The target is the anti-sigma factor antagonist from Thermodesulfobacteriota: MDITCTLSNNRALVGLSGRMDAVTAPAFEQHCESLITQGTTAVIADMSGLEYISSAGLRSILSSAKKLRTAGGNLSFCGMTGMVDEVFRVSGFFKMFRVFATKDEALAE

The starting binder is a nanobody, numbered sequentially like the target: QVQLQESGGGLVQAGGSLRLSCAASGRTFRIEVMGWFRQAPGKEREFVATILWSSGSPYYTDSVKGRFTISRDNAKNTVYLQMNSLKPDDTAVYYCAALDWPLTGPISAELMDYWGQGTQVTVSS

Modelled complex:
């Protein structure tokens, strides 16, 4: 899984591509922890490049969201398609998080 | 951490009632949601009901609506599941679960933070 990050207006746009599973999900957690340490607590995860997410990936997202909330921020999502969109829907994540169709919509907030 | 202990399971005839209890101990101030899941033999663990700790707002899976009632006692850190009009299909191990995230509605079992040991409910025909 590849991770990109753009910082703007005290927000981080974190792009995810490939697969989020038990092997790769810790990198996302570590990236969110680094952002918190740097003082950035508003995070938008761009899911448009993510092709697969496992239950371990979902747990890592929830763990990261809790850390961001504790630090006074939040985690939101954009650009979900395919299998990842379906998994978010059946897991209950659409009721837990703000999810935008596009990154432009997420950034407009 | 948080420890969860279920009680109240047993054998009951179809049409009967049981009341499950789950007492939470440890760092309970972080709990935002408590709820119940169940697992029948050979099946995956499935969502039954949740209750939002702050408001007492419940959510139920469709197959138990009108028959099961979830409630809480914040002073005792305890959640209850009143199960009425029990059917053989309700036979399962019932698990108490807790989550450190406010949610109204269903959640995948794999996302819950804490689990009890489970209590068997058997409904005979």
């Amino acid at each position: 899984m590849d991770i990109t990050c753009t910082l703007s207006n005290n927000r981080a746009l974190v792009g995810l591509s490939g697969r989020m599973d038990a092997v790769t999900a810790p990198a996302f957690e570590q990236h969110c922890e680094s952002l918190i340490t740097q003082g950035t607590t508003a995070v938008i995860a761009d899911m448009s490049g993510l092709e697969y997410i496992s239950s371990a990936g979902l747990r890592s997202i929830l763990s990261s969201a809790k850390k961001l909330r504790t630090a006074g921020g939040n985690l939101s999502f954009c650009g979900m398609t395919g299998m990842v969109d379906e998994v978010f829907r059946v897991s209950g994540f659409f009721k837990m998080f703000r999810v935008f169709a596009t990154k432009d919509e997420a950034l407009a907030e | 951490q948080v420890q969860l202990q279920e009680s109240g399971g047993g054998l009951v005839q179809a049409g009967g009632s049981l009341r499950l209890s789950c007492a939470a101990s440890g760092r309970t101030f972080r709990i935002e949601v408590m709820g119940w899941f169940r697992q029948a033999p050979g099946k995956e663990r499935e969502f039954v009901a949740t209750i939002l700790w702050s408001s007492g707002s419940p959510y139920y899976t469709d197959s138990v609506k009108g028959r099961f009632t979830i409630s809480r006692d914040n002073a005792k850190n305890t959640v209850y599941l009143q199960m009425n009009s029990l059917k053989p299909d309700d036979t399962a191990v019932y698990y108490c679960a807790a989550l450190d995230w406010p949610l109204t509605g269903p959640i995948s079992a794999e996302l819950m933070d804490y689990w009890g040991q489970g209590t068997q409910v058997t409904v005979s025909s």

All structures and binding effects here are model predictions, and experiments might show something different.

Does predicted binding go down when P106S is made in the binder's CDR3 loop? Yes, it goes down, and the starting design remains the current lead. P106 only grazes the target's S91, G92 and K95, and the serine variant has no reliable pose. Such light contacts explain little, though proline's rigidity may help shape this version of the loop.

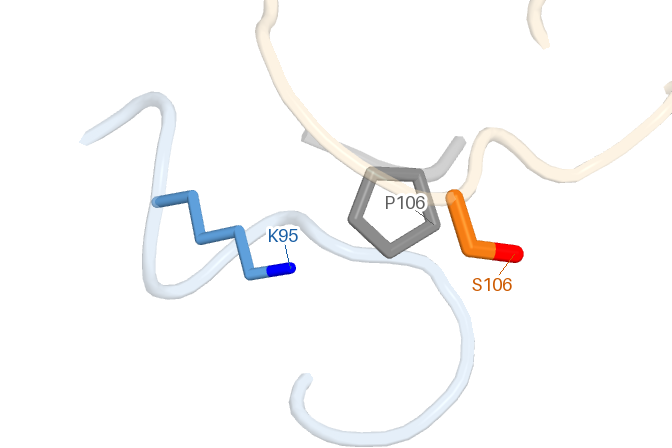
P106S beside the target's K95, with the old side chain gray, the new one orange and target residues blue. In every panel, a dashed line is a polar contact in that particular model; the text follows the consensus of the predictions, so the two can differ.

Is L111I, also in CDR3, a predicted improvement or a regression? A regression. L111 rests against the target's L58, R59 and F93, while the variant cannot be placed with confidence. Isoleucine is just as hydrophobic but branches nearer the backbone, so shape probably matters here.

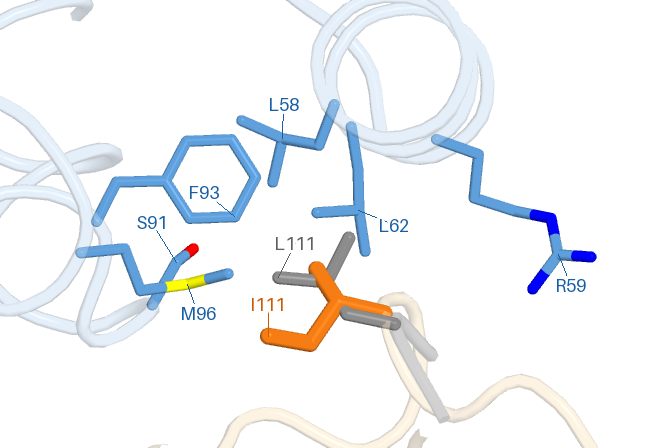
L111I among the target's L58, R59, L62, S91, F93 and M96.

Does D100N in CDR3 give better predicted affinity than the current lead? No, poorer affinity. D100 lies just within reach of the target's K66, and the model finds no convincing pose with asparagine. Losing a negative charge near that lysine may contribute.

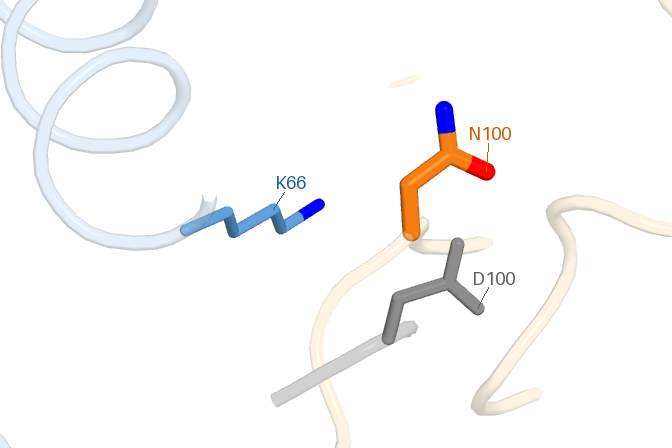
D100N near the target's K66.

How does D100E affect the modelled bound state? It destabilises it. Glutamate keeps the charge near the target's K66, yet this pose is also uncertain. Together, the two variants suggest that both aspartate's charge and its short reach count.

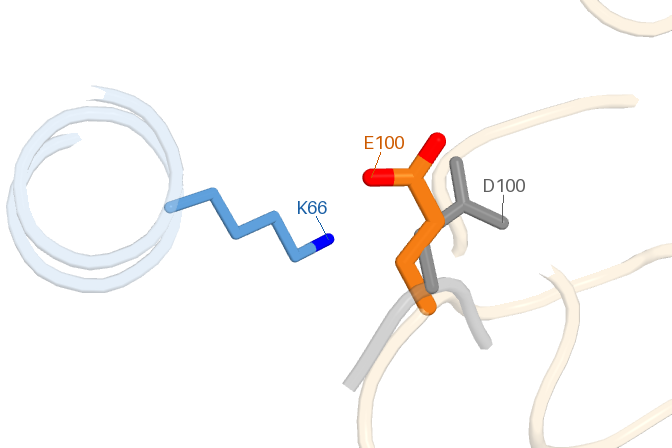
D100E near the target's K66.

What is the predicted effect of S108N in CDR3 on binding? Negative. S108 nestles against the target's S91, and their backbones share a hydrogen bond. With asparagine, no dependable pose emerges, perhaps because the larger side chain hinders so close an approach.

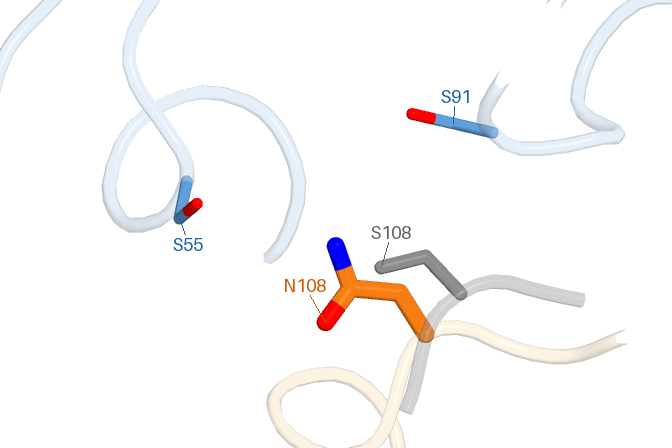
S108N beside the target's S55 and S91.

Does predicted binding fall with L111E? Yes, it falls, and the pose becomes uncertain. Glutamate could in principle pair with the target's R59, but it would also put a charge against L58 and F93, where leucine offers a compatible nonpolar surface.

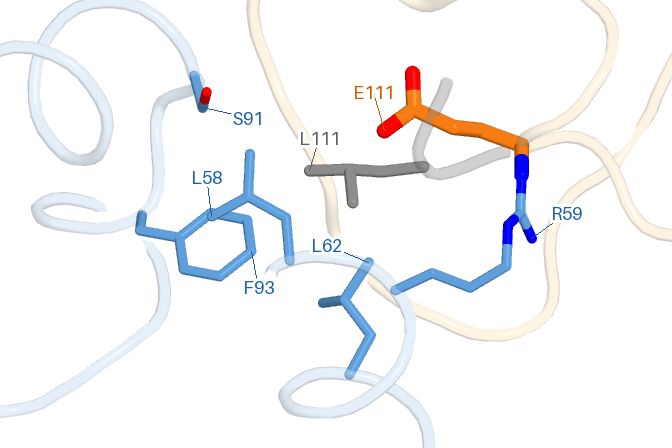
L111E among the target's L58, R59, L62, S91 and F93.

Is E32R, in the binder's CDR1, a step forward or back for predicted binding? A step back. E32 forms a salt bridge with the target's R69, and the variant has no trustworthy pose. The charge reversal presumably turns that attraction into repulsion.

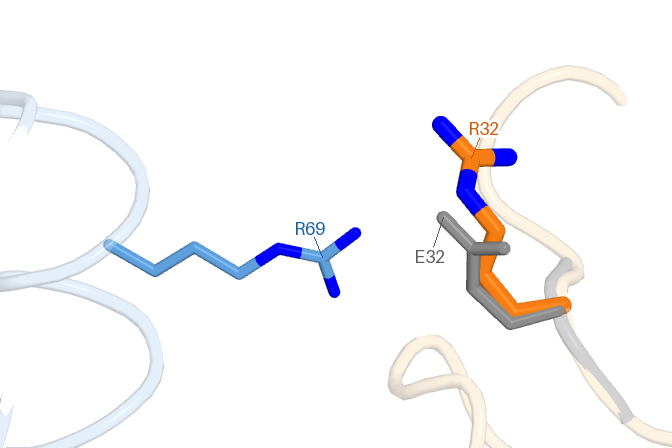
E32R overlaid on the earlier design's pose, near the target's R69.

Is L111T expected to give better affinity? No, poorer affinity, with no clear placement on the target. Threonine is shorter and more polar than leucine, and probably covers the target's L58, R59 and F93 less well.

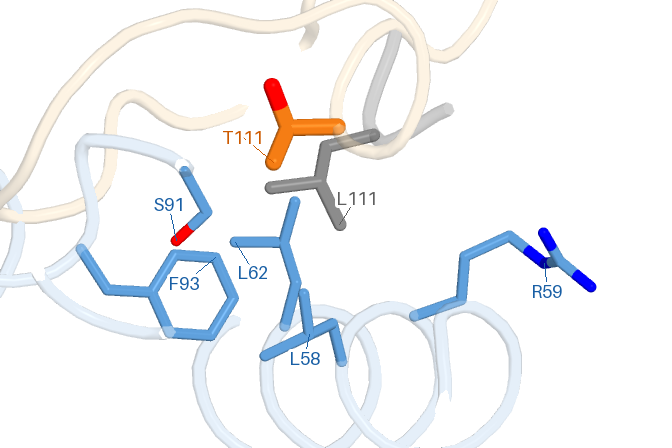
L111T overlaid on the earlier design's pose, among the target's L58, R59, L62, S91 and F93.

What does L103I in CDR3 do to the modelled bound state? It stabilises it, and this variant becomes the current lead. Isoleucine lies against the target's K95 and M96 just as leucine does, while the binder's neighbouring P102 loses its close contact with the target's R69. These contacts do not explain the gain, which may come from a subtle adjustment of the loop.

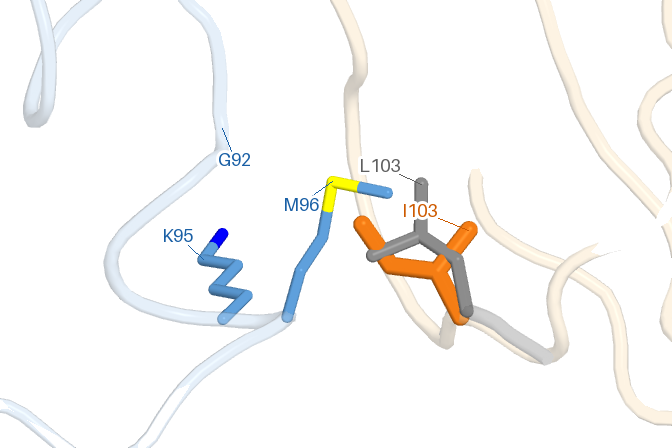
L103I beside the target's G92, K95 and M96.

What is the predicted effect of L99P in CDR3 on binding? Strongly negative. L99 only brushes the target's L62, K66 and M96, yet the variant has no reliable pose. Proline restricts the backbone and removes its amide hydrogen, which could distort the stretch leading to the binder's D100 and W101.

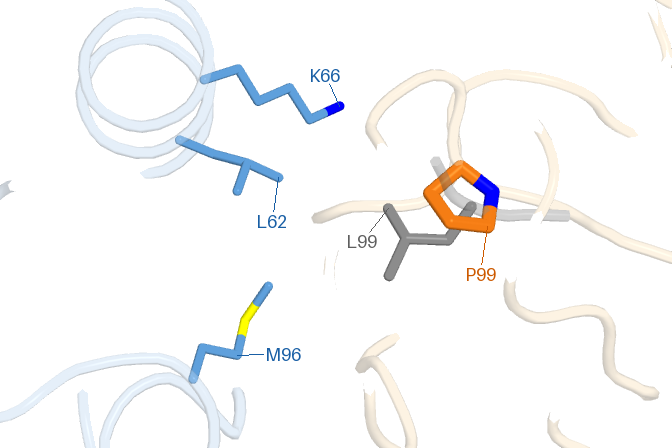
L99P overlaid on the earlier design's pose, near the target's L62, K66 and M96.

Does predicted binding go down when L111E is made with I103 in place? Yes, it goes down sharply. In the current lead, L111 sits against the target's L58, R59, S91 and F93, and glutamate again leaves the pose unresolved. A charge seems to suit this largely nonpolar patch in neither background.

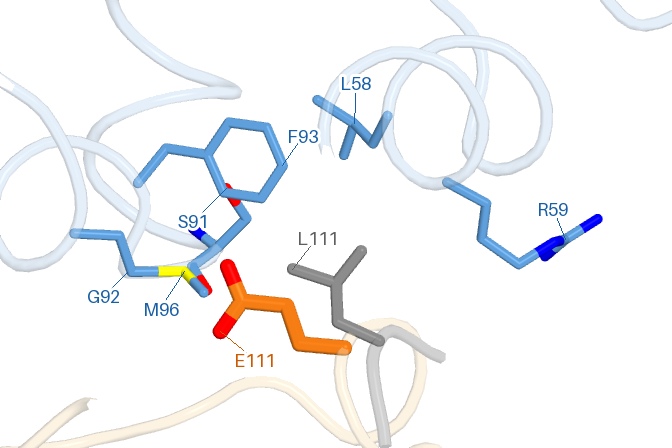
L111E overlaid on the earlier design's pose, among the target's L58, R59, S91, G92, F93 and M96.

Is L99T a predicted improvement or a regression? A large regression, with no convincing pose. Threonine lacks proline's ring, so backbone restriction alone cannot account for both variants. Since L99 only skims the target's L62, K66 and M96, its nonpolar bulk may serve mainly to support the loop.

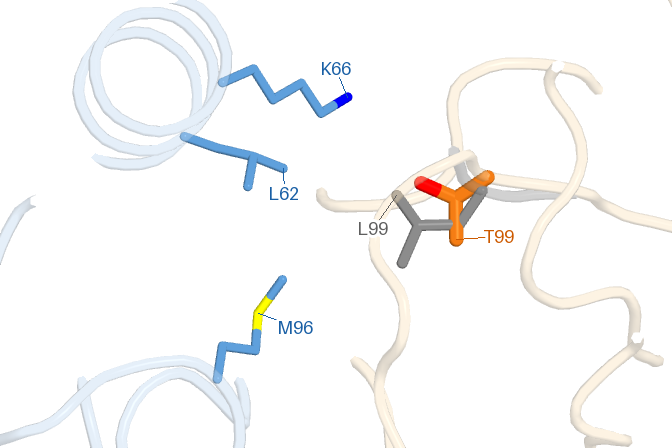
L99T overlaid on the earlier design's pose, near the target's L62, K66 and M96.

Does P102V in CDR3 give better predicted affinity than the current lead? No, much poorer affinity. P102 now makes only glancing contact with the target's R69, so direct contacts hardly explain why the variant cannot be placed confidently. Proline may hold the backbone in a shape that presents the binder's adjacent W101 to the target.

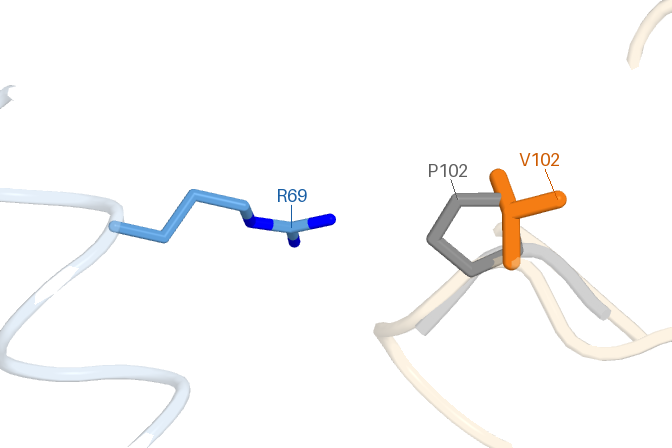
P102V overlaid on the earlier design's pose, near the target's R69.

How does P106S affect the modelled bound state with I103 in place? It stabilises it greatly, and the variant becomes the current lead, carrying both changes. P106 presses on the target's K95 in this background, whereas S106 only grazes the target's S91 and G92. The binder's I103 gains contact with the target's G92, but its D100 loses close contact and a salt bridge with the target's K66, and its S108 no longer packs closely against the target's S91.

This exchange of contacts does not explain so large a gain. The same change is unfavourable when the binder has L103, so its effect depends on the rest of the loop. Serine's flexibility may help only when position 103 lets the loop settle differently.

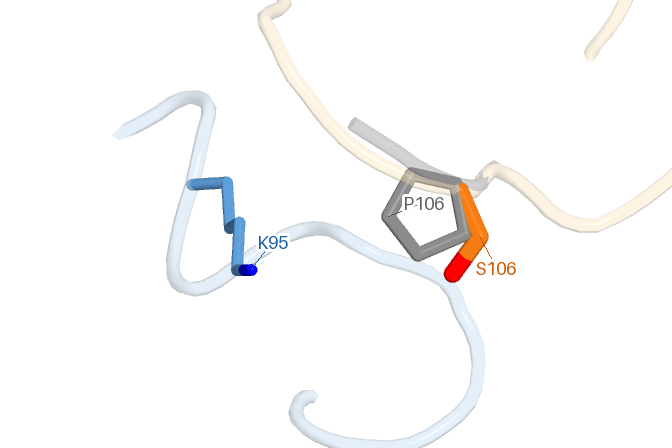
P106S beside the target's K95.

What is the predicted effect of I103S on binding? Strongly positive, and this variant becomes the current lead, keeping S106. I103 touches the target's G92, K95 and M96, while serine retains only M96. Elsewhere, the binder's T104 gains a hydrogen bond between its backbone and that of the target's K95. The binder's D100 forms a salt bridge with the target's R69, and its S108 again fits against the target's S91. The smaller side chain probably lets the loop seat itself better, trading some local packing for contacts along its length.

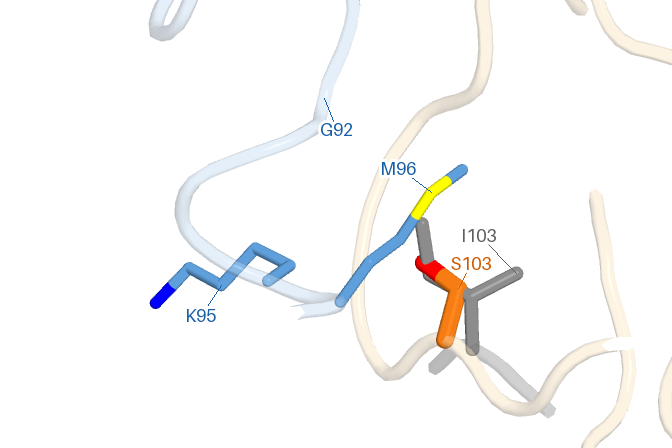
I103S beside the target's G92, K95 and M96.

Does predicted binding drop with L111Y? Yes, it drops steeply. L111 now fits among the target's L58, R59, L62, S91 and F93, and tyrosine yields no dependable pose. Its ring is probably too bulky for a site where isoleucine, threonine and glutamate also fare worse than leucine.

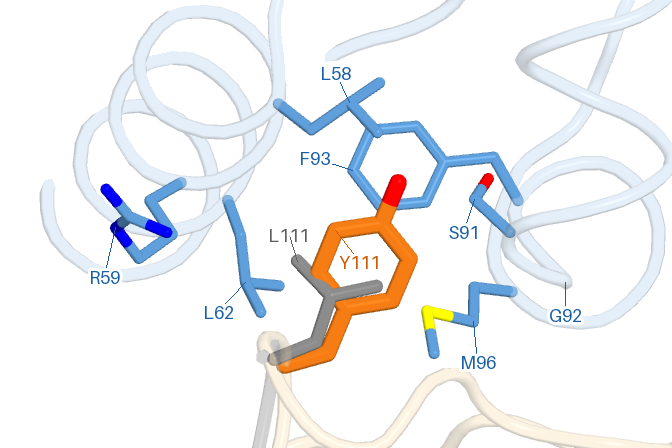
L111Y overlaid on the earlier design's pose, among the target's L58, R59, L62, S91, G92, F93 and M96.

Is T104R in CDR3 an improvement or a regression in predicted binding? A large regression, and the pose is uncertain. T104 bonds to the target's K95 backbone to backbone, which arginine could in principle also do. Its long, positive side chain may instead be repelled by the lysine or unsettle the loop.

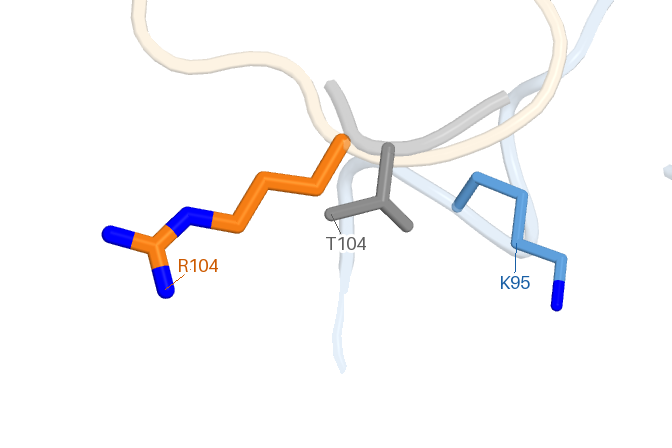
T104R overlaid on the earlier design's pose, near the target's K95.

The best design overall differs from the start by L103S and P106S. It has a confidently modelled interface and is predicted to bind far better than the starting design.

Its sequence is: QVQLQESGGGLVQAGGSLRLSCAASGRTFRIEVMGWFRQAPGKEREFVATILWSSGSPYYTDSVKGRFTISRDNAKNTVYLQMNSLKPDDTAVYYCAALDWPSTGSISAELMDYWGQGTQVTVSS

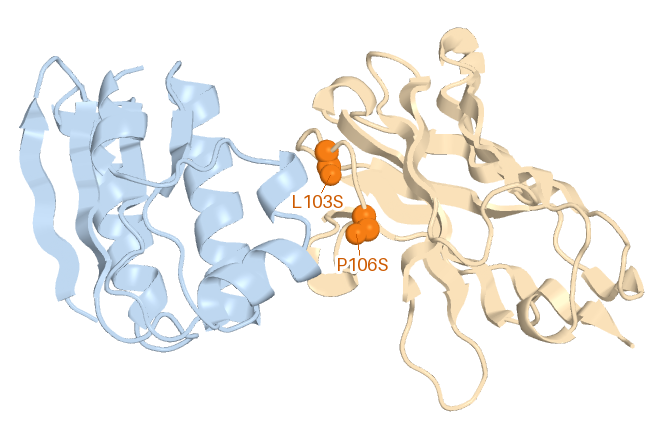
The whole final complex, with the target pale blue, the binder pale orange and the side chains that differ from the start as orange spheres.

Against this target, the predictions favor nonpolar side chains on a mostly helical surface, with acidic ones alongside. The binder's W101 lies across the target's L62, A65, K66, R69, M96 and F97 and hydrogen-bonds to the M96 backbone. The binder's I107 also covers the target's M96, although neither it nor W101 is varied here. At binder position 111, leucine is preferred to every alternative tried against the patch around the target's L58, L62 and F93.

The binder's E32 and D100 pair with the target's R69, and its D113, also unvaried, pairs with the target's K66. The binder's small, polar T104 and S108 form backbone hydrogen bonds with the target's K95 and S91, respectively. Its L99 and P102 appear to support the loop, and serines at 103 and 106 do well together, although S106 is unfavourable alongside L103.

The predictions argue against positive charge at binder positions 32 and 104, a neutral or longer side chain at 100, extra bulk at 108, and the replacements tried at 99, 102 and 111.